# Side-chain replacements in a minibinder against a DUF234 domain-containing protein

## The starting design

The starting design is a helical minibinder of 83 residues that lays its first and third helices against a DUF234 domain-containing protein from Bacteroidota. The target sequence may represent one domain of that protein.

Target sequence: MFKLSERHKAVVEALATKRKGLVRSEISLLSGISNGGGLTRILKELEESSFIRTYRSFGKKQQDTLYQLVDLYSLFYLNFIRNTSPDDENFWINAMESAKYRAWSGYAFEMVCLHHVKQIKKALGISGVQTSIYSWHSKDAQVDLVIDRKDQVVNLCEMKFSLYPFSITREYADKLRNKIAAFKMATKTRKSIFITMVTTFGLMQTPYAYMAQNEIEMNALFEQV

Starting design: SEDEKYRISFRKILQRAKEDLAFMRITVGPEDPEVDKEIDEFLEELKEAYKIKDPKEKAKKGKKVYKKILELFDRVYEKRLSR

Predicted structure:
């Protein structure tokens, strides 16, 4: 048990060094594990546990499989936690590292929301409504989660990670209006469009809070059933 | 002033600690109720640290709590790989 954990850990940590993934020879080199049956078993176990996925990169030979770390906790830990030095003043004042951290937190929150669409639908009261779930983009706008409902509504979902109630500013309200307009123009939909905010701790009540027809807090993502 | 440096230090510690804990909650908390409980306990320790009047002692306490939070992250990482 513990020894297998050390070898799996070595492979996970090797994979964390390159965001787009590694081929087997690179994993073997970085982990110190021979490129043979033992490594194959470890990679299979990690894939079955959803720590990693496999794919082929565009422009590579078809037999060049890439292995990519996709476990959100491990990625966060290895990139932002393990090498933290709280006694080092440079850690606390590094503005570049703070920007990377915030961008990654936003990405992680979006991924969690996308894995909990069933809970989002429950919070909206539409568990029994037939829906199509997709992402949408155009040259003018992007929406990572669209819930296209048979009851003549479309939810355009925005996911925001914030330690405080999220504030819809005038500038952000303008961006939301642009998303609505671009979506209507591209799809020609006659359905009612609801801006749906999914946030960690809710919306601050500002003059622009009315832009959101629905708000869903993070705790709803983890409710049962 | 030196006091203001400590106040800024504590605010940075507090913000980072809350961000780290929120991230642990969204990725591990649903799977592990004991981790959720430990997160809540650390949030309470941070609230207690916030009440400290002396800026230097406040920052020192905040940093001490954050080091314990990092130990929790290490334990959760090891536990996750042993499953």
């Amino acid at each position: 048990m513990f020894k297998l954990s050390e070898r799996h850990k070595a492979v996970v940590e090797a994979l964390a060094t390159k965001r787009k993934g590694l081929v087997r020879s690179e994993i073997s080199l970085l982990s110190g594990i021979s490129n043979g049956g033992g490594l194959t078993r470890i990679l299979k176990e990690l894939e079955e546990s959803s720590f990693i996925r496999t794919y082929r990169s565009f422009g590579k030979k078809q037999q060049d499989t890439l292995y990519q770390l996709v476990d959100l906790y491990s990625l966060f830990y290895l990139n932002f936690i393990r090498n933290t030095s709280p006694d080092d003043e440079n850690f606390w004042i590094n503005a570049m590292e703070s920007a990377k951290y915030r961008a990654w937190s936003g990405y992680a929150f979006e991924m969690v929301c996308l894995h909990h669409v069933k809970q989002i639908k429950k919070a909206l009261g539409i568990s029994g409504v037939q829906t199509s779930i997709y992402s949408w983009h155009s040259k003018d706008a992007q929406v990572d989660l669209v819930i296209d409902r048979k009851d003549q509504v479309v939810n355009l979902c925005e996911m925001k990670f914030s330690l405080y109630p999220f504030s819809i500013t005038r500038e952000y309200a303008d961006k939301l209006r642009n998303k609505i307009a671009a979506f209507k123009m591209a799809t020609k939909t006659r359905k009612s469009i609801f801006i749906t905010m999914v946030t960690t701790f809710g919306l601050m009540q500002t003059p622009y809070a009315y832009m959101a027809q629905n708000e869903i807090e993070m705790n709803a993502l983890f409710e049962q059933v | 002033s030196e006091d203001e440096k400590y106040r800024i230090s504590f605010r940075k510690i507090l913000q980072r600690a809350k961000e780290d804990l929120a991230f642990m909650r969204i990725t591990v908390g649903p799977e592990d109720p004991e981790v959720d409980k430990e997160i809540d306990e650390f949030l309470e320790e941070l609230k207690e640290a916030y009440k400290i009047k002396d800026p230097k002692e406040k920052a020192k306490k905040g940093k001490k709590v954050y080091k314990k939070i990092l130990e929790l992250f290490d334990r959760v990482y090891e536990k996750r790989l042993s499953r």

Every complex described here is a computed model, and every binding outcome is a prediction drawn from such models, not a measurement.

Binder helix 1 runs from target W92, past an aromatic patch of target F76, Y101 and W104, to target M218 and F222. Binder helix 3 runs from the target loop around P86, across target Y73 and Y77, to target F51 and K9. Each variant is compared with the template, meaning the best design at that point, and a replacement is carried forward only where stated.

## Around target L163, P86 and D71

The first change is E19R, and the predicted verdict is neutral for binding. In helix 1, the glutamate lies against target Y101 and L163. Arginine keeps both and reaches target F161, while the backbone of binder D20 loses its hydrogen bond to Y101. Tolerance of the reversed charge suggests that the position contributes mainly through its aliphatic stem.

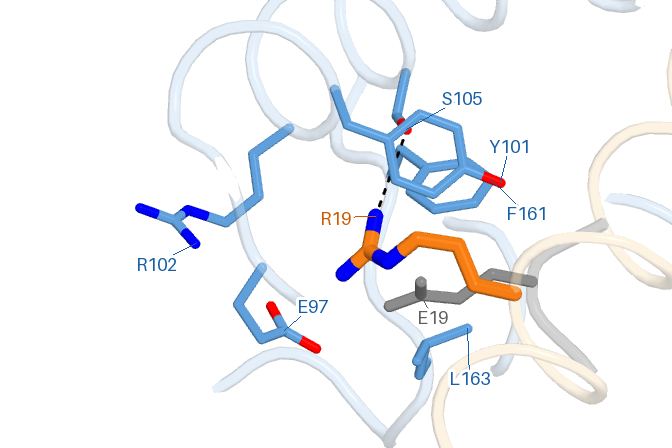
E19R near target Y101, F161 and L163, with the old side chain in gray, the new one in orange and target residues in blue. Only one of the repeated predictions is pictured each time, with dashes for its possible hydrogen bonds; the description keeps to bonds found in a majority of the models.

Were the binder to take on Y66F, the expected result would be no change in binding. With or without its hydroxyl, this helix 3 ring rests against target T84, P86 and W92, so the hydroxyl appears dispensable.

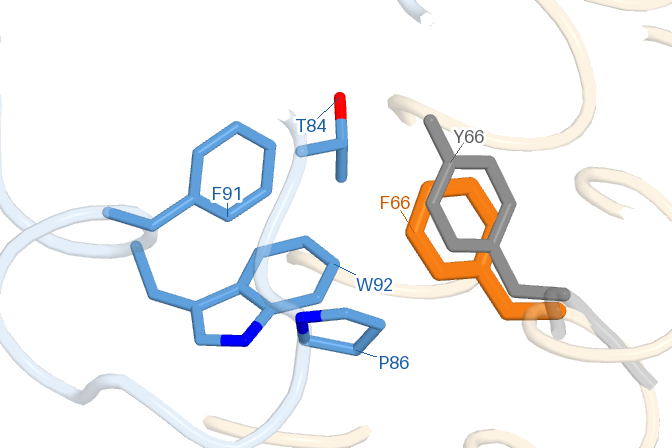
Y66F beside target T84, P86, F91 and W92.

The model suggests that K18S leaves affinity for the target where it was. The lysine in helix 1 leans on target L163, which the short serine only grazes. That contact is probably worth little.

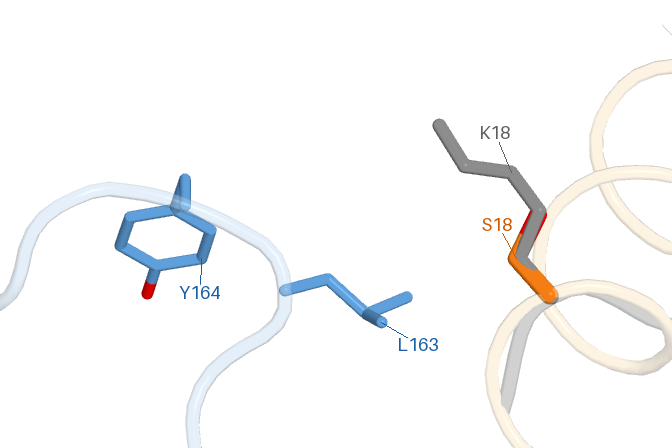
K18S with target L163 and Y164.

For the variant R80M, the computed effect on binding is neutral. Near the end of helix 3, arginine forms a salt bridge with target D71 and lies along target F51 and Y73. Of these partners, methionine retains only Y73. The ion pair seems to offer little net benefit, perhaps because its charges are also well satisfied by water.

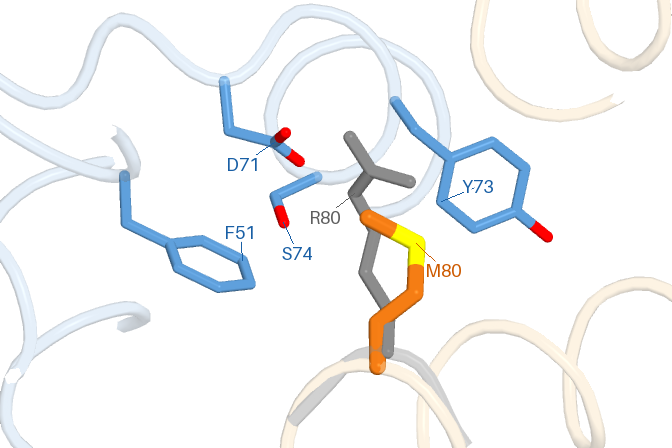
R80M among target F51, D71 and Y73.

With R80H instead, the binder would again show no change in predicted binding. Histidine still meets target F51, D71 and Y73, with a hydrogen bond to D71 in place of the salt bridge. The position evidently accepts varied chemistry, and the starting design remains the template.

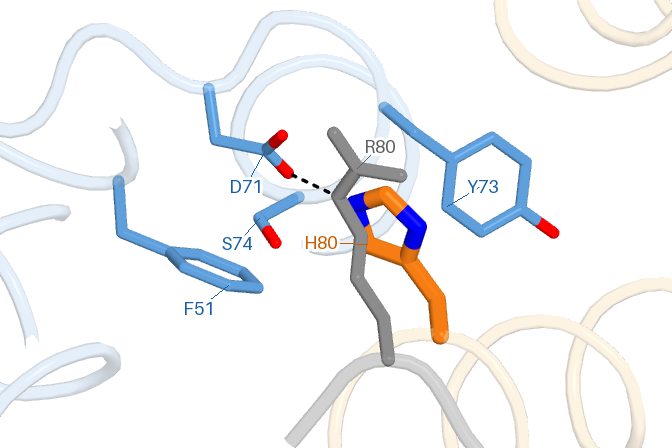
R80H among target F51, D71 and Y73.

## Helix 1, from target F222 to W92

Modelling indicates that P30Y leaves affinity higher than before. At the far end of helix 1, proline touches only target F222, whereas tyrosine extends over target M218 and N219 as well. Binder F23 also gains contact with target Y101 and F161 while losing target L72. The larger ring plausibly covers surface that proline cannot reach, although removing proline may also ease the local backbone. The P30Y variant becomes the template.

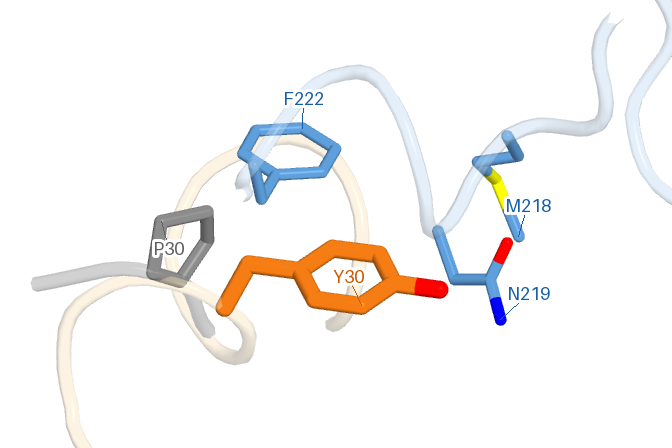
P30Y next to target M218, N219 and F222.

The replacement D20Y is predicted to be destabilizing for binding. Midway along helix 1, aspartate sits against target F76 and I81 and hydrogen-bonds to target Y101 through both side chain and backbone. Tyrosine touches the same residues but makes neither bond, and binder R16 loses its hydrogen bond to the backbone of target F80. A new bond from the backbone of binder E19 to Y101 apparently does not compensate.

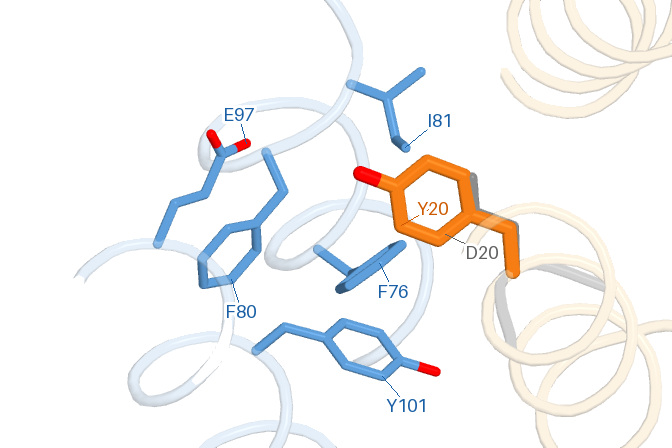
D20Y with target F76, F80, I81 and Y101.

If the template were to carry T27I, no change in binding would be expected. Both β-branched side chains fit against target L72 and Y73, and the more hydrophobic one finds no additional partner.

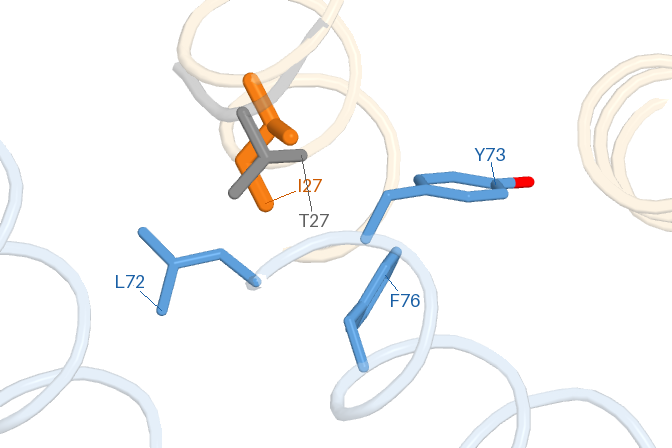
T27I beside target L72, Y73 and F76.

According to the model, K12R leaves affinity unchanged. Early in helix 1, lysine lies against target W92, while arginine lies against the neighbouring I93. One peripheral contact seems to be traded for another of similar value.

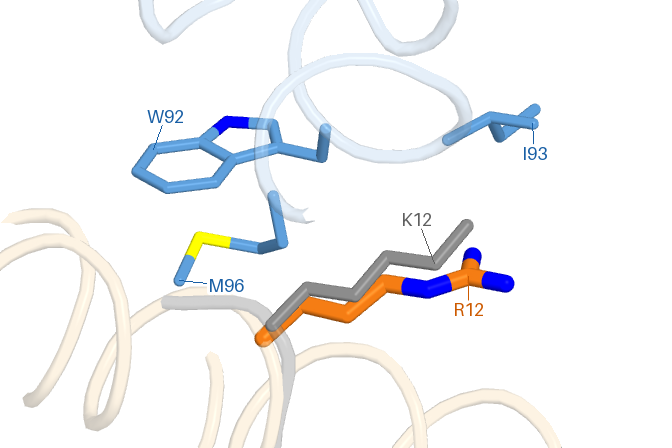
K12R near target W92, I93 and M96.

## The aromatic centre and its flanks

The next change is K63L, with a neutral verdict for predicted binding. In helix 3, leucine meets target P86 just as lysine does, which suggests that either aliphatic chain serves against the proline ring.

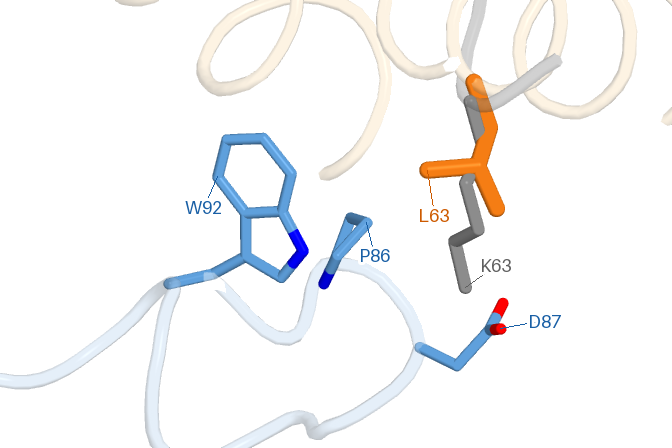
K63L with target P86, D87 and W92.

Were the binder to adopt D20M, the predicted result would be a loss of binding. Methionine keeps contact with target I81 but gives up target F76 and the hydrogen bonds to Y101. The salt bridge between binder K67 and target D87 also disappears. Since a flexible chain falls short as tyrosine does, ring bulk alone is unlikely to explain the sensitivity of this position.

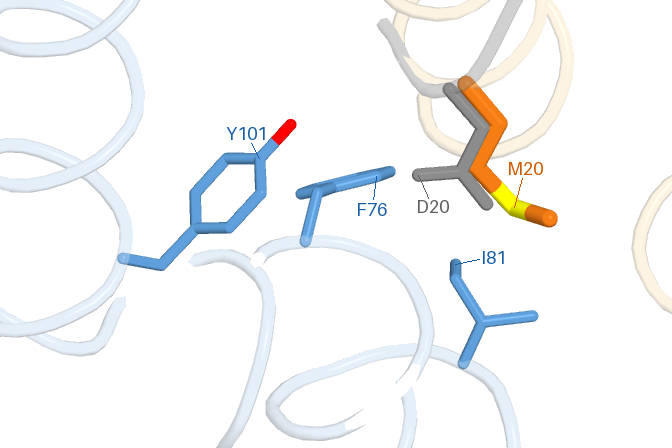
D20M beside target F76, I81 and Y101.

The model suggests that V28F leaves affinity at the level of the template. This helix 1 position touches only target Y73, whether it holds valine or phenylalanine. Around that target ring, binder Y77 gains contact and binder R80 loses it, so the extra bulk appears merely to redistribute the packing.

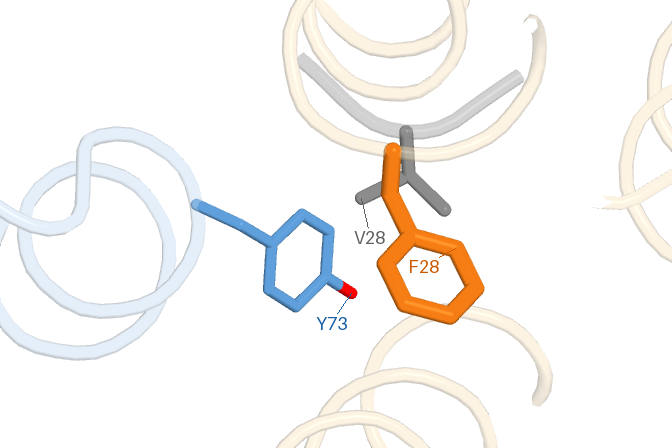
V28F next to target Y73.

The variant L81Q is computed to be neutral for binding. At the end of helix 3, leucine contacts target K9 and F51. Glutamine keeps K9 and exchanges F51 for target L4, with which it shares a backbone hydrogen bond. Binder R83 adds a backbone hydrogen bond to target F2 and a salt bridge to target D71, while binder Y77 loses its hydrogen bond to target E13. These gains and losses may cancel.

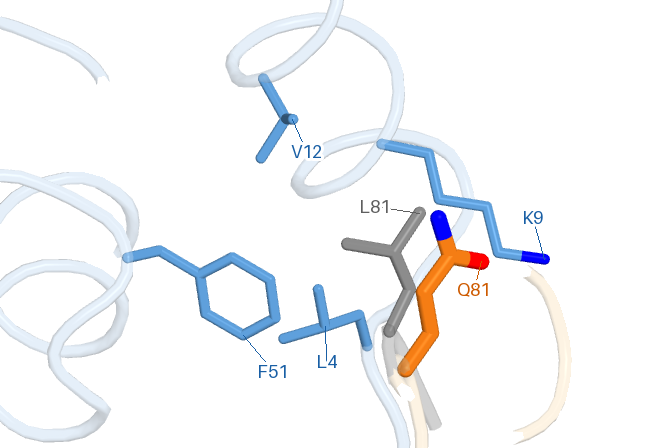
L81Q among target L4, K9, V12 and F51.

Introducing D20F would be expected to weaken binding. Like tyrosine, phenylalanine lies against target F76, I81 and Y101 without hydrogen-bonding to Y101, and binder R16 again loses its bond to the backbone of target F80. All three replacements of D20 remove its polar link to Y101, making that the likeliest common cause. The side-chain bond probably matters most, because E19R loses the backbone bond at no predicted cost.

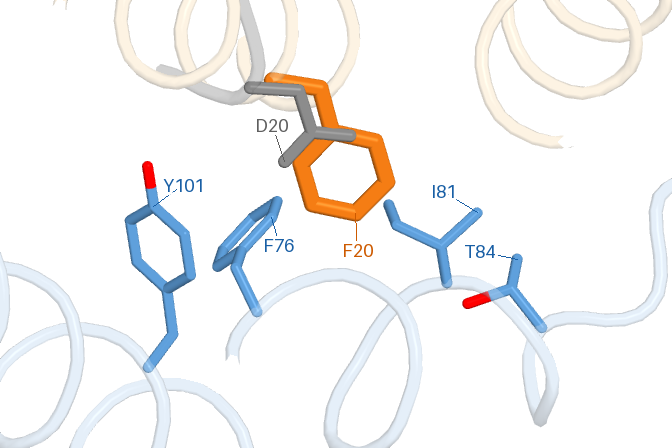
D20F with target F76, I81, T84 and Y101.

In the model, F23I leaves affinity for the target higher than before. Both side chains project from helix 1 toward target F76, Y101, W104, S105 and F161, so their own contacts do not explain the gain. Elsewhere, binder Y30 acquires a hydrogen bond to target N219, binder K18 meets target L163, and binder L70 meets target I81. The same additions accompany the neutral K63L, however, so a better fit of the compact isoleucine is only a tentative explanation. The template now carries P30Y+F23I.

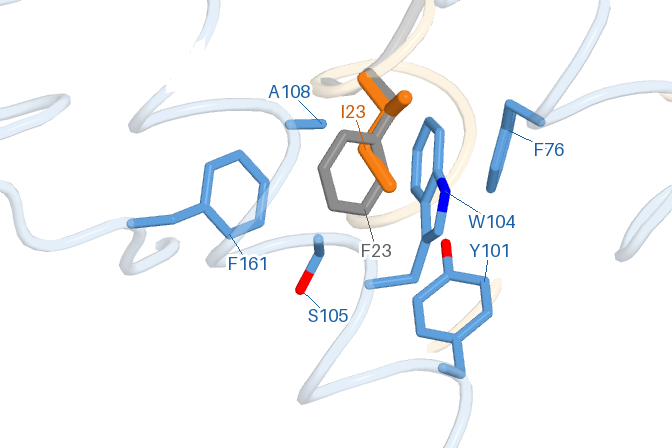
F23I among target F76, Y101, W104, S105 and F161.

## The rim at target F51, W92 and L163

For R83N, the predicted verdict is neutral. The binder's terminal arginine touches target F51 and hydrogen-bonds to the backbone of target S49, whereas asparagine makes no lasting contact with the target. Chain ends are often mobile, which may be why these interactions count for little.

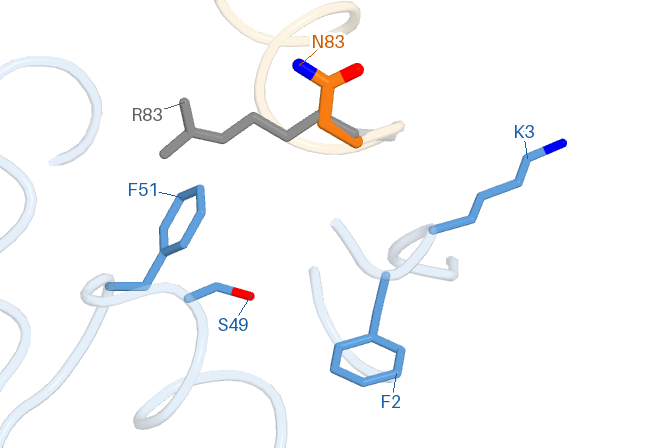
R83N near target F2, K3, S49 and F51.

Were the template to take on Y66E, the modelled result would be a loss of binding. Tyrosine spans target T84, P86 and W92, but glutamate only brushes P86. Binder K12 and I13 also lose contact with W92, and binder Y30 loses its hydrogen bond to target N219. Together with the neutral Y66F, this suggests that the patch needs a broad nonpolar surface, which a carboxylate cannot supply. Y66 is retained.

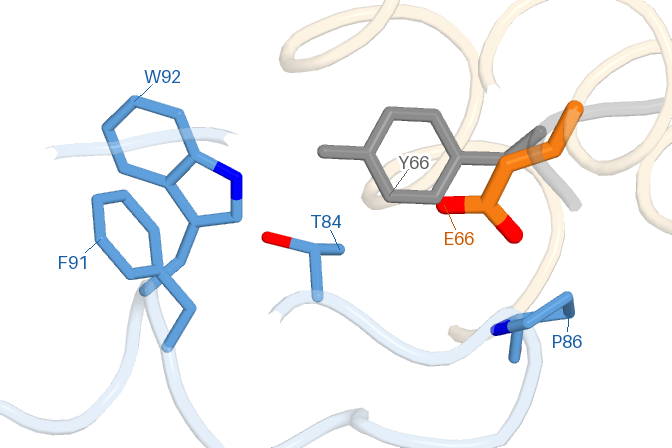
Y66E beside target T84, P86, F91 and W92.

The model suggests that E19R, now made on the P30Y+F23I template, leaves affinity where it was. Arginine keeps target Y101 and L163, adds target R102 and F161, and hydrogen-bonds to target S105. The backbone of binder D20 once more loses its bond to Y101. As on the starting design, wider contact brings no predicted advantage.

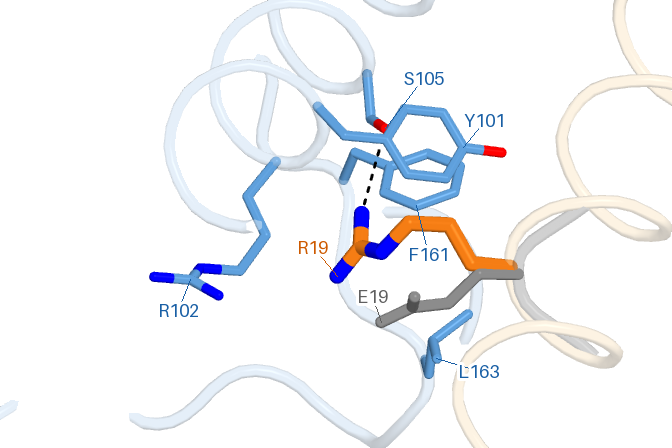
E19R with target Y101, R102, S105, F161 and L163.

## The interface as a whole

The best design is P30Y+F23I, which is predicted to bind far better than the starting design and has a confidently modelled interface.

Final design: SEDEKYRISFRKILQRAKEDLAIMRITVGYEDPEVDKEIDEFLEELKEAYKIKDPKEKAKKGKKVYKKILELFDRVYEKRLSR

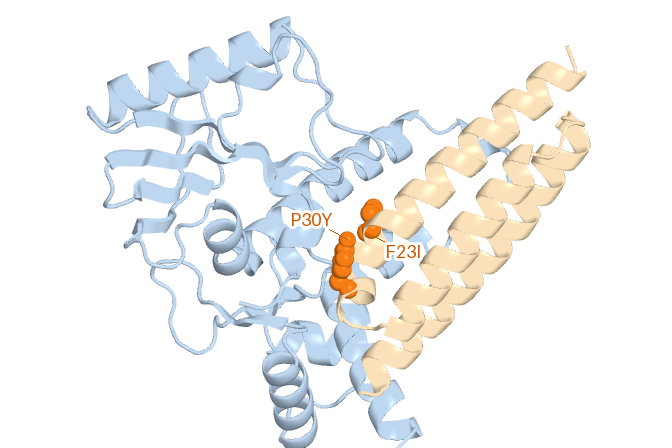
The whole final complex, with the target in pale blue, the binder in pale orange and the side chains of binder I23 and Y30 as orange spheres.

The predictions favor a binder that covers the target's nonpolar patches while preserving a polar link at the centre. On helix 1, they favor aspartate at position 20 to hydrogen-bond with target Y101, isoleucine over phenylalanine at 23 among the target's aromatic residues, and tyrosine over proline at 30 against target M218, N219 and F222. On helix 3, they favor an aromatic ring at 66, either tyrosine or phenylalanine, against target T84, P86 and W92. Binder R16, I26, F73 and Y77 also make broad contact in the models, but no variant tests them.

Binder positions 12, 18, 19, 27, 28, 63, 80, 81 and 83 tolerate the replacements tried, and extra polar contacts at the rim bring no predicted gain. The changes to avoid, on these predictions, are a large hydrophobic or aromatic side chain at position 20 and an acidic one in place of the ring at 66.